How does a protein grip a stretch of β-sheet where greasy side chains lie among histidines, glutamines and an arginine? Covering the leucines and valines releases water, but covering their polar neighbors has a cost unless each finds a new partner. That is the problem at this site on an L-asparaginase from Xanthomonadales, and our binder is a nanobody. The structures are models, and it is computation rather than experiment that decides whether a swap strengthens, weakens or maintains binding.

Here is the target: MNATRQAIAKAMDDSAAAWTAGDLDGFMRLYEDAPTTRYINAHGMVTGYAAIRAAYAPRFSAATGKPMGKLRLELIDVQQLGPQHAFVIGRYHLAQPDGSEATGITTLLFHAHDGQWHIVVDHTS

And here is the starting nanobody: QVQLVESGGGLVQAGGSLRLSCAASGSIASFIMLGWYRQAPGKQRELVAAIFSDGTIEYADSVKGRFTLSRDNAKNTVYLQMNSLKPEDTAVYYCNVIYGRQYWGQGTQVTVSS

Structure prediction before any mutation:
């Protein structure tokens, strides 16, 4: 529990810092690089790491003129389901330059390779 | 709401076999996790076997090679085939399904006599 929670918290923190820094590759490192990896939100479902990356890529483009904002990922609950899988509930906080904040619940399934935890299902509202 | 009903538990001699079934009242096609946990008296509930939405199947080390997890999506049923049973496998076995919420069955007793 404690070691798994700490490893997942670090992976989530690193990804949030990468978002804030405009580093798409660093942000995407949290996701499992597999064709089965899924991202789900209110608009639909994206399947596959490459498709998820492509969906995020415009947001990281300087051509948008939109700053990234400061992302923080709050870890609410971690339930280890087995040696290599954990179910996570978190909350994202995106502080935008205009003073507003976007927030929502994220529900994540993580899979471990060699002690490195990656998202295989991301359902973010 | 998903309701889970386990069956197939009972008393068996060491070396014997049992097949546990878990019938779900709703569809299990869009699952995050399907599997079985067990709890022996005085012990914490532990994973026995599970299939995850990424296609990975995990087994507890103590059951690898003896237990096989399978499912029938048309029947919304998850199975645990338990072979070469040992007294150490004695426990209440719980079906567990996750897809938005976590659902548990009420458990089925497996008792392996030596």
């Amino acid at each position: 529990m404690n070691a798994t929670r700490q490893a997942i918290a670090k992976a989530m923190d690193d990804s949030a810092a990468a978002w804030t820094a405009g580093d798409l590759d660093g942000f995407m490192r949290l996701y499992e690089d597999a064709p089965t990896t899924r991202y789900i939100n209110a608009h639909g479902m994206v399947t596959g790491y490459a498709a998820i990356r492509a969906a995020y890529a415009p947001r990281f483009s300087a051509a948008t003129g939109k700053p990234m904002g400061k992302l923080r990922l709050e870890l609410i609950d971690v339930q280890q389901l087995g040696p290599q899988h954990a179910f996570v509930i978190g909350r994202y906080h995106l502080a935008q330059p205009d003073g507003s904040e976007a927030t929502g619940i994220t529900t994540l399934l993580f899979h471990a390779h060699d002690g490195q935890w990656h998202i295989v299902v991301d359902h973010t509202s | 709401q998903v309701q889970l009903v386990e069956s197939g538990g009972g008393l068996v001699q060491a070396g014997g076999s049992l097949r546990l079934s878990c019938a779900a009242s709703g569809s299990i096609a869009s699952f995050i996790m399907l599997g079985w946990y067990r709890q022996a008296p005085g012990k914490q509930r532990e994973l026995v076997a599970a299939i995850f939405s990424d296609g990975t199947i995990e087994y507890a080390d103590s059951v690898k090679g003896r237990f096989t997890l399978s499912r029938d999506n048309a029947k919304n049923t998850v199975y645990l085939q338990m072979n070469s049973l040992k007294p150490e496998d004695t426990a209440v076995y719980y079906c567990n399904v996750i897809y938005g919420r976590q659902y548990w069955g009420q458990g089925t007793q497996v008792t392996v006599s030596s």

Numbering runs sequentially along each chain, not by an antibody scheme. The binder reaches the target with all three CDR loops, and its framework Y37 hydrogen-bonds to the backbone of the target's L81. Each trial builds on the current lead, initially this starting design, and is compared with it.

We begin with M33L+F52I. The binder's M33 rests on the target's L81, and its F52 covers the target's L81, H85 and L109. The variant scores below the current lead and is set aside. It has no reliable modelled pose, so there are no new contacts to inspect. Both replacements are greasy but branched, and may fit this surface poorly; either could be responsible.

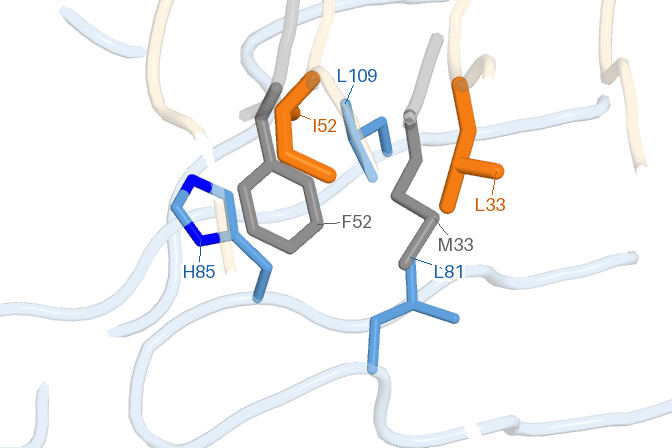
F52I and M33L beside the target's L81, H85 and L109, with old side chains in gray, new ones in orange and target residues in blue. These views use one predicted model apiece and draw its polar contacts as dashes; only those that persist from model to model count as bonds in the text.

Trial 2 is G100S, at a CDR3 glycine with no consistent target contact. This scores above the current lead and takes its place. The serine only grazes the target's H123, while the binder's S53 loses a hydrogen bond to the target's R38. Those contacts hardly explain a gain; perhaps replacing glycine steadies the loop.

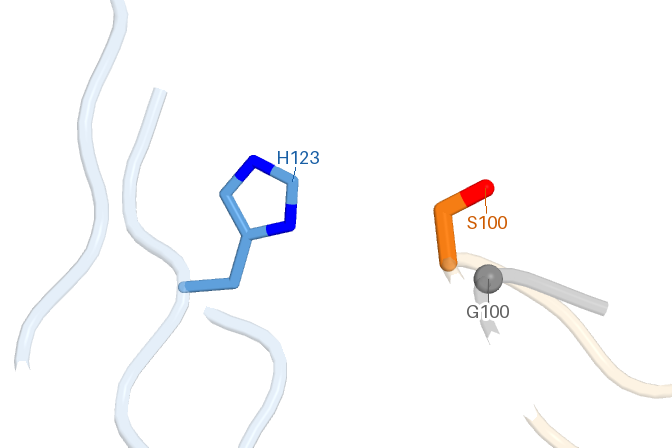
G100S with the target's H123.

Trial 3 takes us to CDR2, with D54E+E58D. The binder's D54 hydrogen-bonds to the target's H85 and leans on V120. Its E58 lies against the target's G82, Q84 and H85, hydrogen-bonding to H85 and the Q84 backbone. The pair scores below the current lead, and no dependable pose emerges. Both charges are kept, but one side chain grows and the other shrinks, so reach may be what matters.

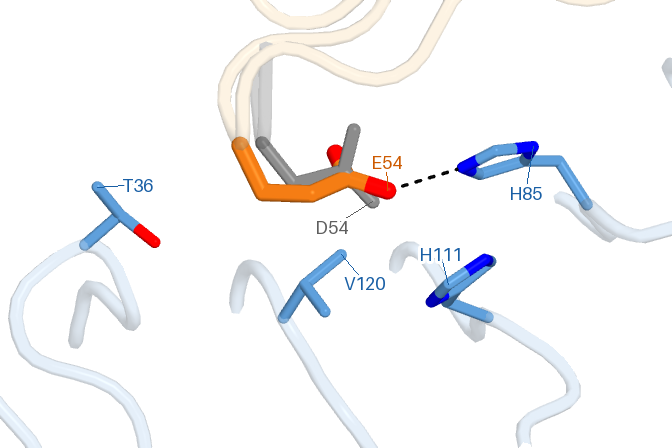
D54E with the target's T36, H85, H111 and V120.

In trial 4 we try F52Y+S100H, changing the binder's ring over the target's L81, H85 and L109 and the serine near its H123. The result is about level with the current lead, which stays. Tyrosine keeps the same packing partners, and histidine brushes the target's F87 and T107. It seems there is room for a hydroxyl on the ring, with no evident benefit.

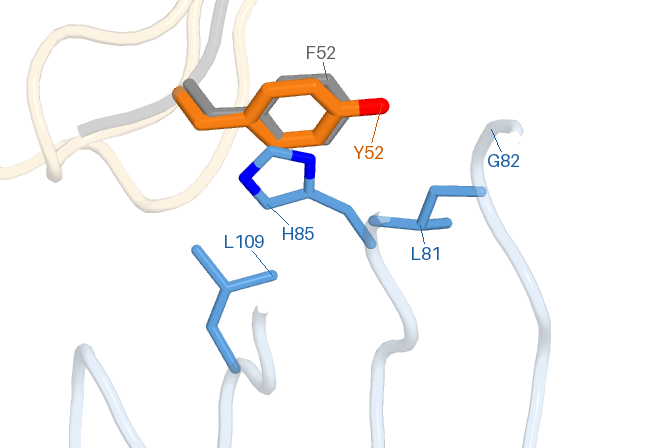
F52Y with the target's L81, G82, H85 and L109.

Trial 5 is M33L+T56D. The binder's methionine sits on the target's L81, and its threonine both touches and hydrogen-bonds to the target's H85. This one scores far below the current lead, with no convincing placement. Aspartate would add a negative charge near the binder's D54 and E58, which could be costly. But M33L is here again, so we cannot divide the blame.

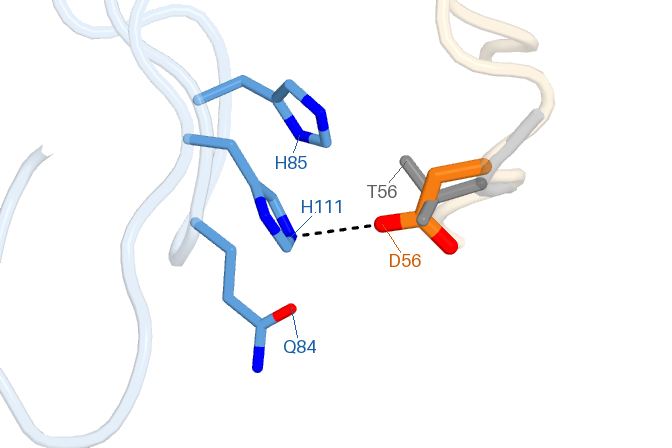
T56D with the target's Q84, H85 and H111.

Trial 6 makes a single swap, S100T, where the binder's serine skims the target's H123. It scores roughly even with the current lead, and we keep serine. Threonine makes glancing contact with the target's F87, T107 and H123, so its extra methyl apparently finds little to bury.

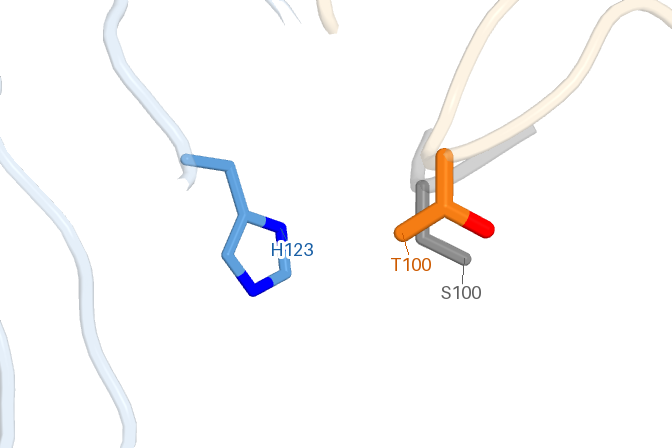
S100T with the target's H123.

For trial 7, consider S30Y+F52W. The binder's S30, in CDR1, just reaches the target's R38, while F52 covers the target's L81, H85 and L109. The design scores far below the current lead and cannot be placed with confidence. Tryptophan may be too broad for the space phenylalanine fills, though the bulky tyrosine could also be at fault.

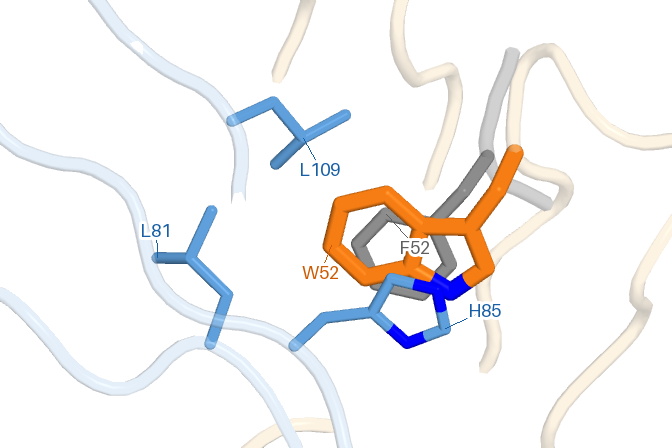
F52W with the target's L81, H85 and L109.

Trial 8, F52L+S53A, alters that same phenylalanine and the neighboring binder serine, which lightly touches the target's R38, L109 and V121. Against the current lead, it scores far below. The model settles on no firm pose. A flat ring and a hydroxyl have gone together, and losing either might matter.

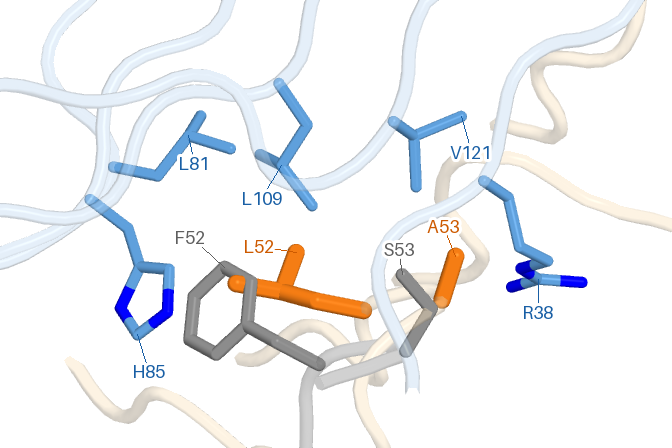
F52L and S53A with the target's R38, L81, H85, L109 and V121.

Now trial 9, E58L+I98V. The binder's E58 hydrogen-bonds to the target's H85 and Q84 backbone, and its I98, in CDR3, sits against the target's L81 and F87. The combination scores far below the current lead, without a trustworthy pose. Leucine's side chain cannot make glutamate's hydrogen bonds, and valine offers less greasy surface than isoleucine; both are plausible costs.

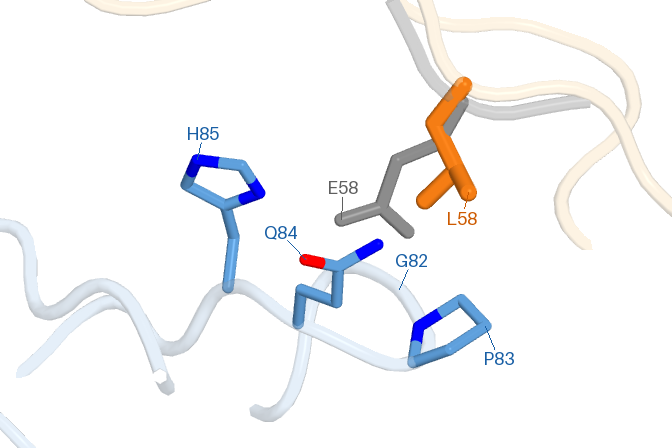
E58L, laid onto the earlier design's pose, with the target's G82, P83, Q84 and H85.

Trial 10 is F52M alone, again at the ring spanning the target's L81, H85 and L109. It scores far below the current lead, and the pose becomes uncertain. This time we can assign the effect to one swap. Methionine is hydrophobic and similar in size, so the position probably needs a flat aromatic face. That fits the tolerated tyrosine and the losses with isoleucine and leucine, while tryptophan may simply be too large.

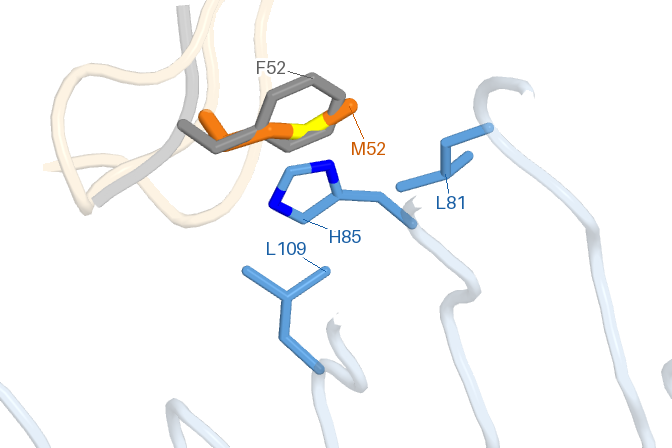
F52M with the target's L81, H85 and L109.

Trial 11 returns to CDR1 with S30N+I32Y. The binder's S30 is in faint contact with the target's R38, and its I32 lies on the target's L109 and V121. The pair scores above the current lead and is carried forward. N30 hydrogen-bonds to the target's R38 through both backbone and side chain, and rests on M45. Y32 keeps the old partners, adds the target's F87 and L108, and hydrogen-bonds to T107, including its backbone. Tyrosine seems well suited to a greasy patch with a polar rim, but the two swaps share the credit.

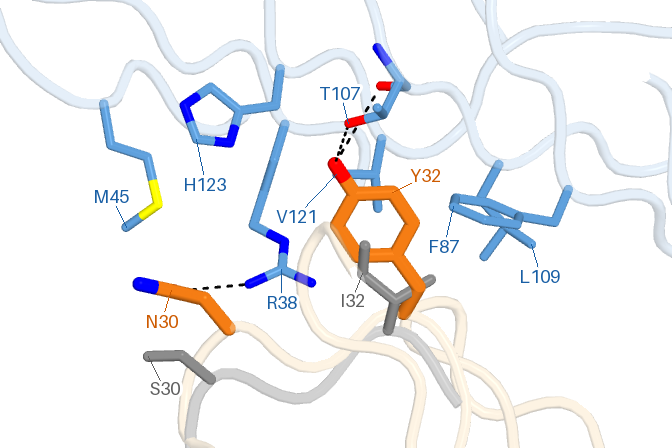
I32Y and S30N with the target's R38, M45, F87, T107, L109, V121 and H123.

Trial 12 is S53T+E58D. The binder's S53 loosely borders the target's T36, R38, L109, V120 and V121, and E58 still hydrogen-bonds to the target's H85 and Q84 backbone. This scores far below the current lead. T53 presses on the target's R38 and V121, but D58 merely brushes P83 and H85, with the hydrogen bonds gone. The binder also loses F31's backbone bond to R38 and D54's packing on V120. Aspartate looks too short, although threonine may be displacing its neighbors too.

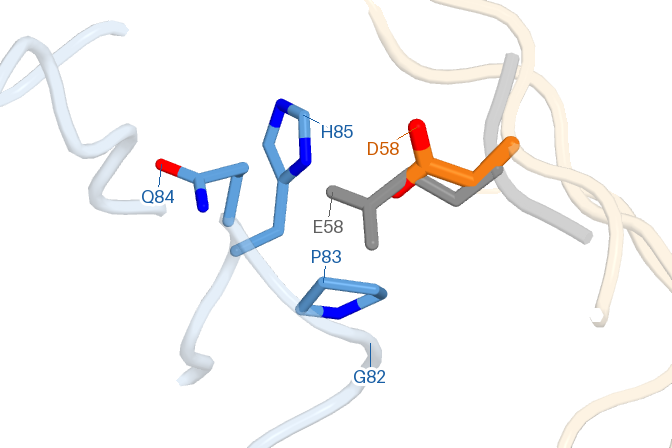
E58D with the target's G82, P83, Q84 and H85.

In trial 13, T56I replaces a binder threonine that hydrogen-bonds to the target's H85. The swap scores above the current lead, so we adopt it. Isoleucine gives up that bond and nestles against the target's H85 and H111. The binder's D54 gains packing on H85 but loses a hydrogen bond to H111, and N30 no longer rests on the target's M45. Histidine rings have faces as well as polar edges, and covering those faces is probably worth more here, which also fits the loss with aspartate.

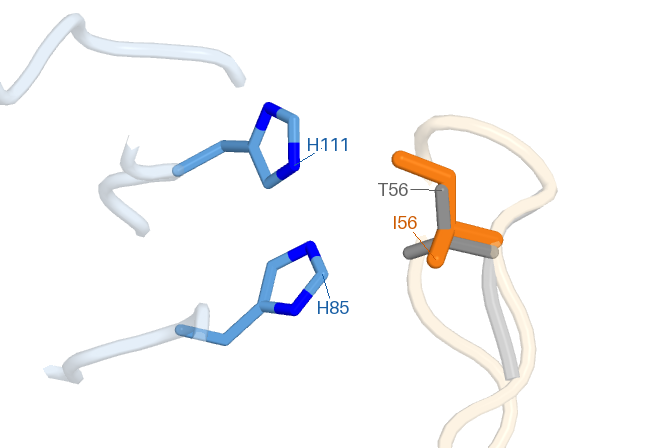
T56I with the target's H85 and H111.

Trial 14 is I98L+Y99R. The binder's I98 contacts the target's L81 and F87, while Y99 has no regular partner on the target. The variant scores above the current lead and succeeds it. Leucine covers the same residues, and arginine only just meets F87. So small a change in contacts leaves the gain unexplained.

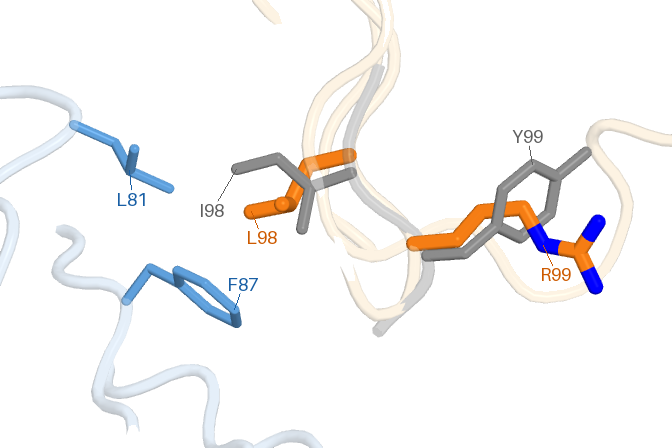
I98L and Y99R with the target's L81 and F87.

Trial 15, L98I+R99L, revisits the binder's leucine on the target's L81 and F87 and the arginine at the edge of F87. It scores above the current lead and is kept. I98 has its former partners, and L99 makes no lasting target contact. The binder's N30 loses its side-chain bond to the target's R38, and E58 its packing on H85. The net swap over these two trials is just Y99L, so that position appears to matter, though the contacts do not tell us why.

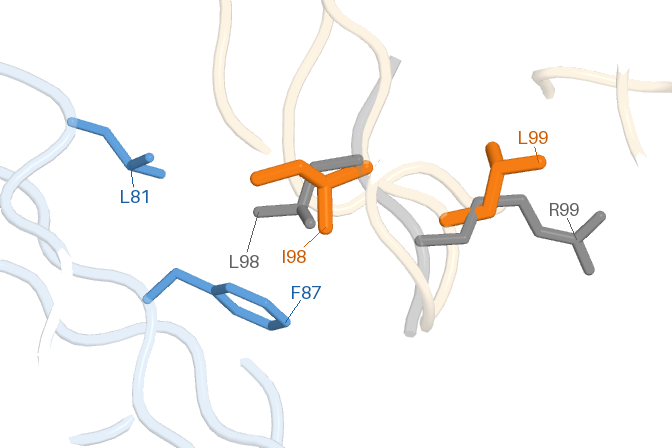
L98I and R99L with the target's L81 and F87.

Trial 16 is Q102K, at a binder glutamine now only lightly touching the target's Q79 and L81. Lysine scores below the current lead. It hydrogen-bonds to the target's Q79 and lies against F87, yet the binder's S100 loses the hydrogen bond it has by now formed with the target's H123. That loss, or a charge beside a greasy patch, may outweigh the added contacts.

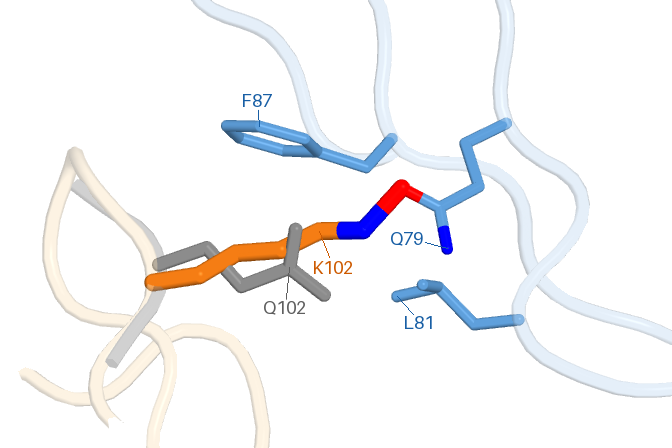
Q102K with the target's Q79, L81 and F87.

Trial 17 is D54N, where the binder's aspartate hydrogen-bonds to the target's H85 and packs against it. The variant scores on a par with the current lead, and aspartate stays. Asparagine retains the hydrogen bond without the packing. A short polar group seems sufficient, charged or not.

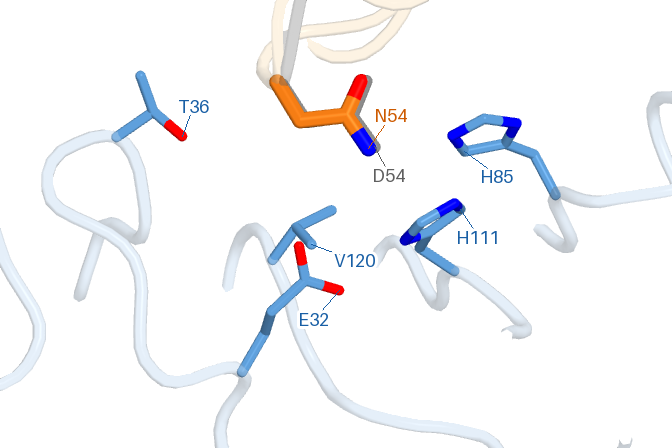
D54N with the target's E32, T36, H85, H111 and V120.

Trial 18 is I56Y+E58K. The binder's I56 covers the target's H85 and H111, and its E58 lies along the target's G82 and Q84, hydrogen-bonded to H85 and the Q84 backbone. The pair scores far below the current lead and yields no credible pose. Lysine reverses the charge and cannot accept hydrogen bonds as glutamate does, while tyrosine may crowd the histidines. We cannot separate the two.

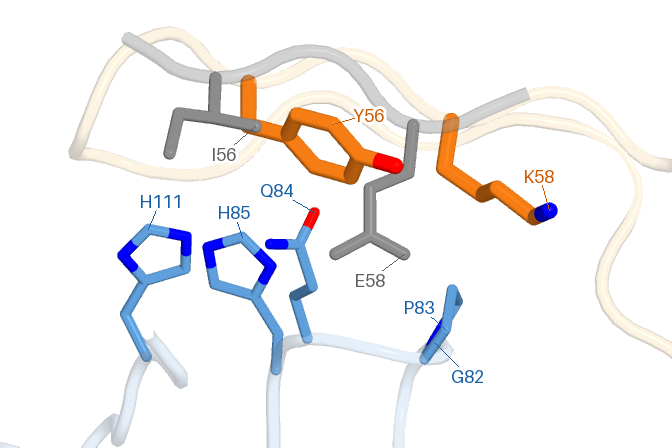
E58K and I56Y with the target's G82, P83, Q84, H85 and H111.

The best design overall is therefore the one from trial 15, carrying S30N+I32Y+T56I+Y99L+G100S. It scores far above the starting nanobody, and its predicted interface is a confident one.

Here is its sequence: QVQLVESGGGLVQAGGSLRLSCAASGSIANFYMLGWYRQAPGKQRELVAAIFSDGIIEYADSVKGRFTLSRDNAKNTVYLQMNSLKPEDTAVYYCNVILSRQYWGQGTQVTVSS

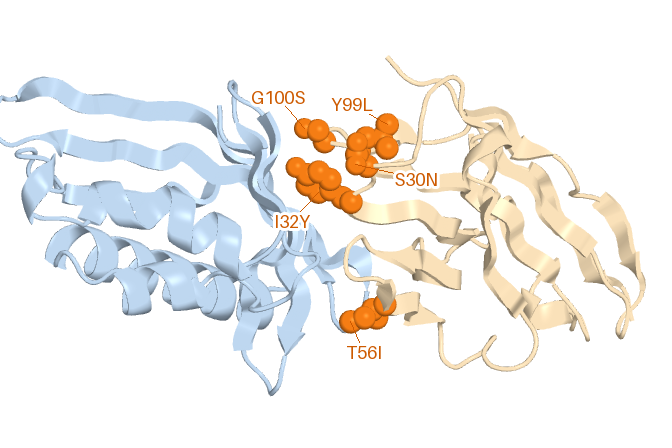
The whole final complex, with the target in pale blue, the binder in pale orange and the side chains that differ from the start as orange spheres.

So what does this target want? The predictions favor well-fitted cover for its L81, F87, L109 and V121. On the binder, that means phenylalanine or tyrosine at 52, methionine at 33, and isoleucine or leucine at 98. Tyrosine at 32, introduced together with asparagine at 30, extends the cover and bonds to the target's T107.

Around the target's H85, they favor a short polar side chain at binder position 54, isoleucine at 56, and glutamate at 58, long enough to reach the target's Q84 backbone. At the edges, the backbones of the binder's N30 and F31 bond to the target's R38, framework Y37 to the L81 backbone, and S100 to H123. Leucine is preferred at binder position 99 for reasons the contacts do not reveal.

The clearest things to avoid in the binder are methionine at 52 and lysine at 102. Other nonaromatic residues or tryptophan at 52, leucine at 33, and any replacement of E58 also look unfavorable, though these were only tried alongside other swaps. Above all, the predictions favor keeping an aromatic ring over the greasy center while supplying hydrogen-bond partners at its rim.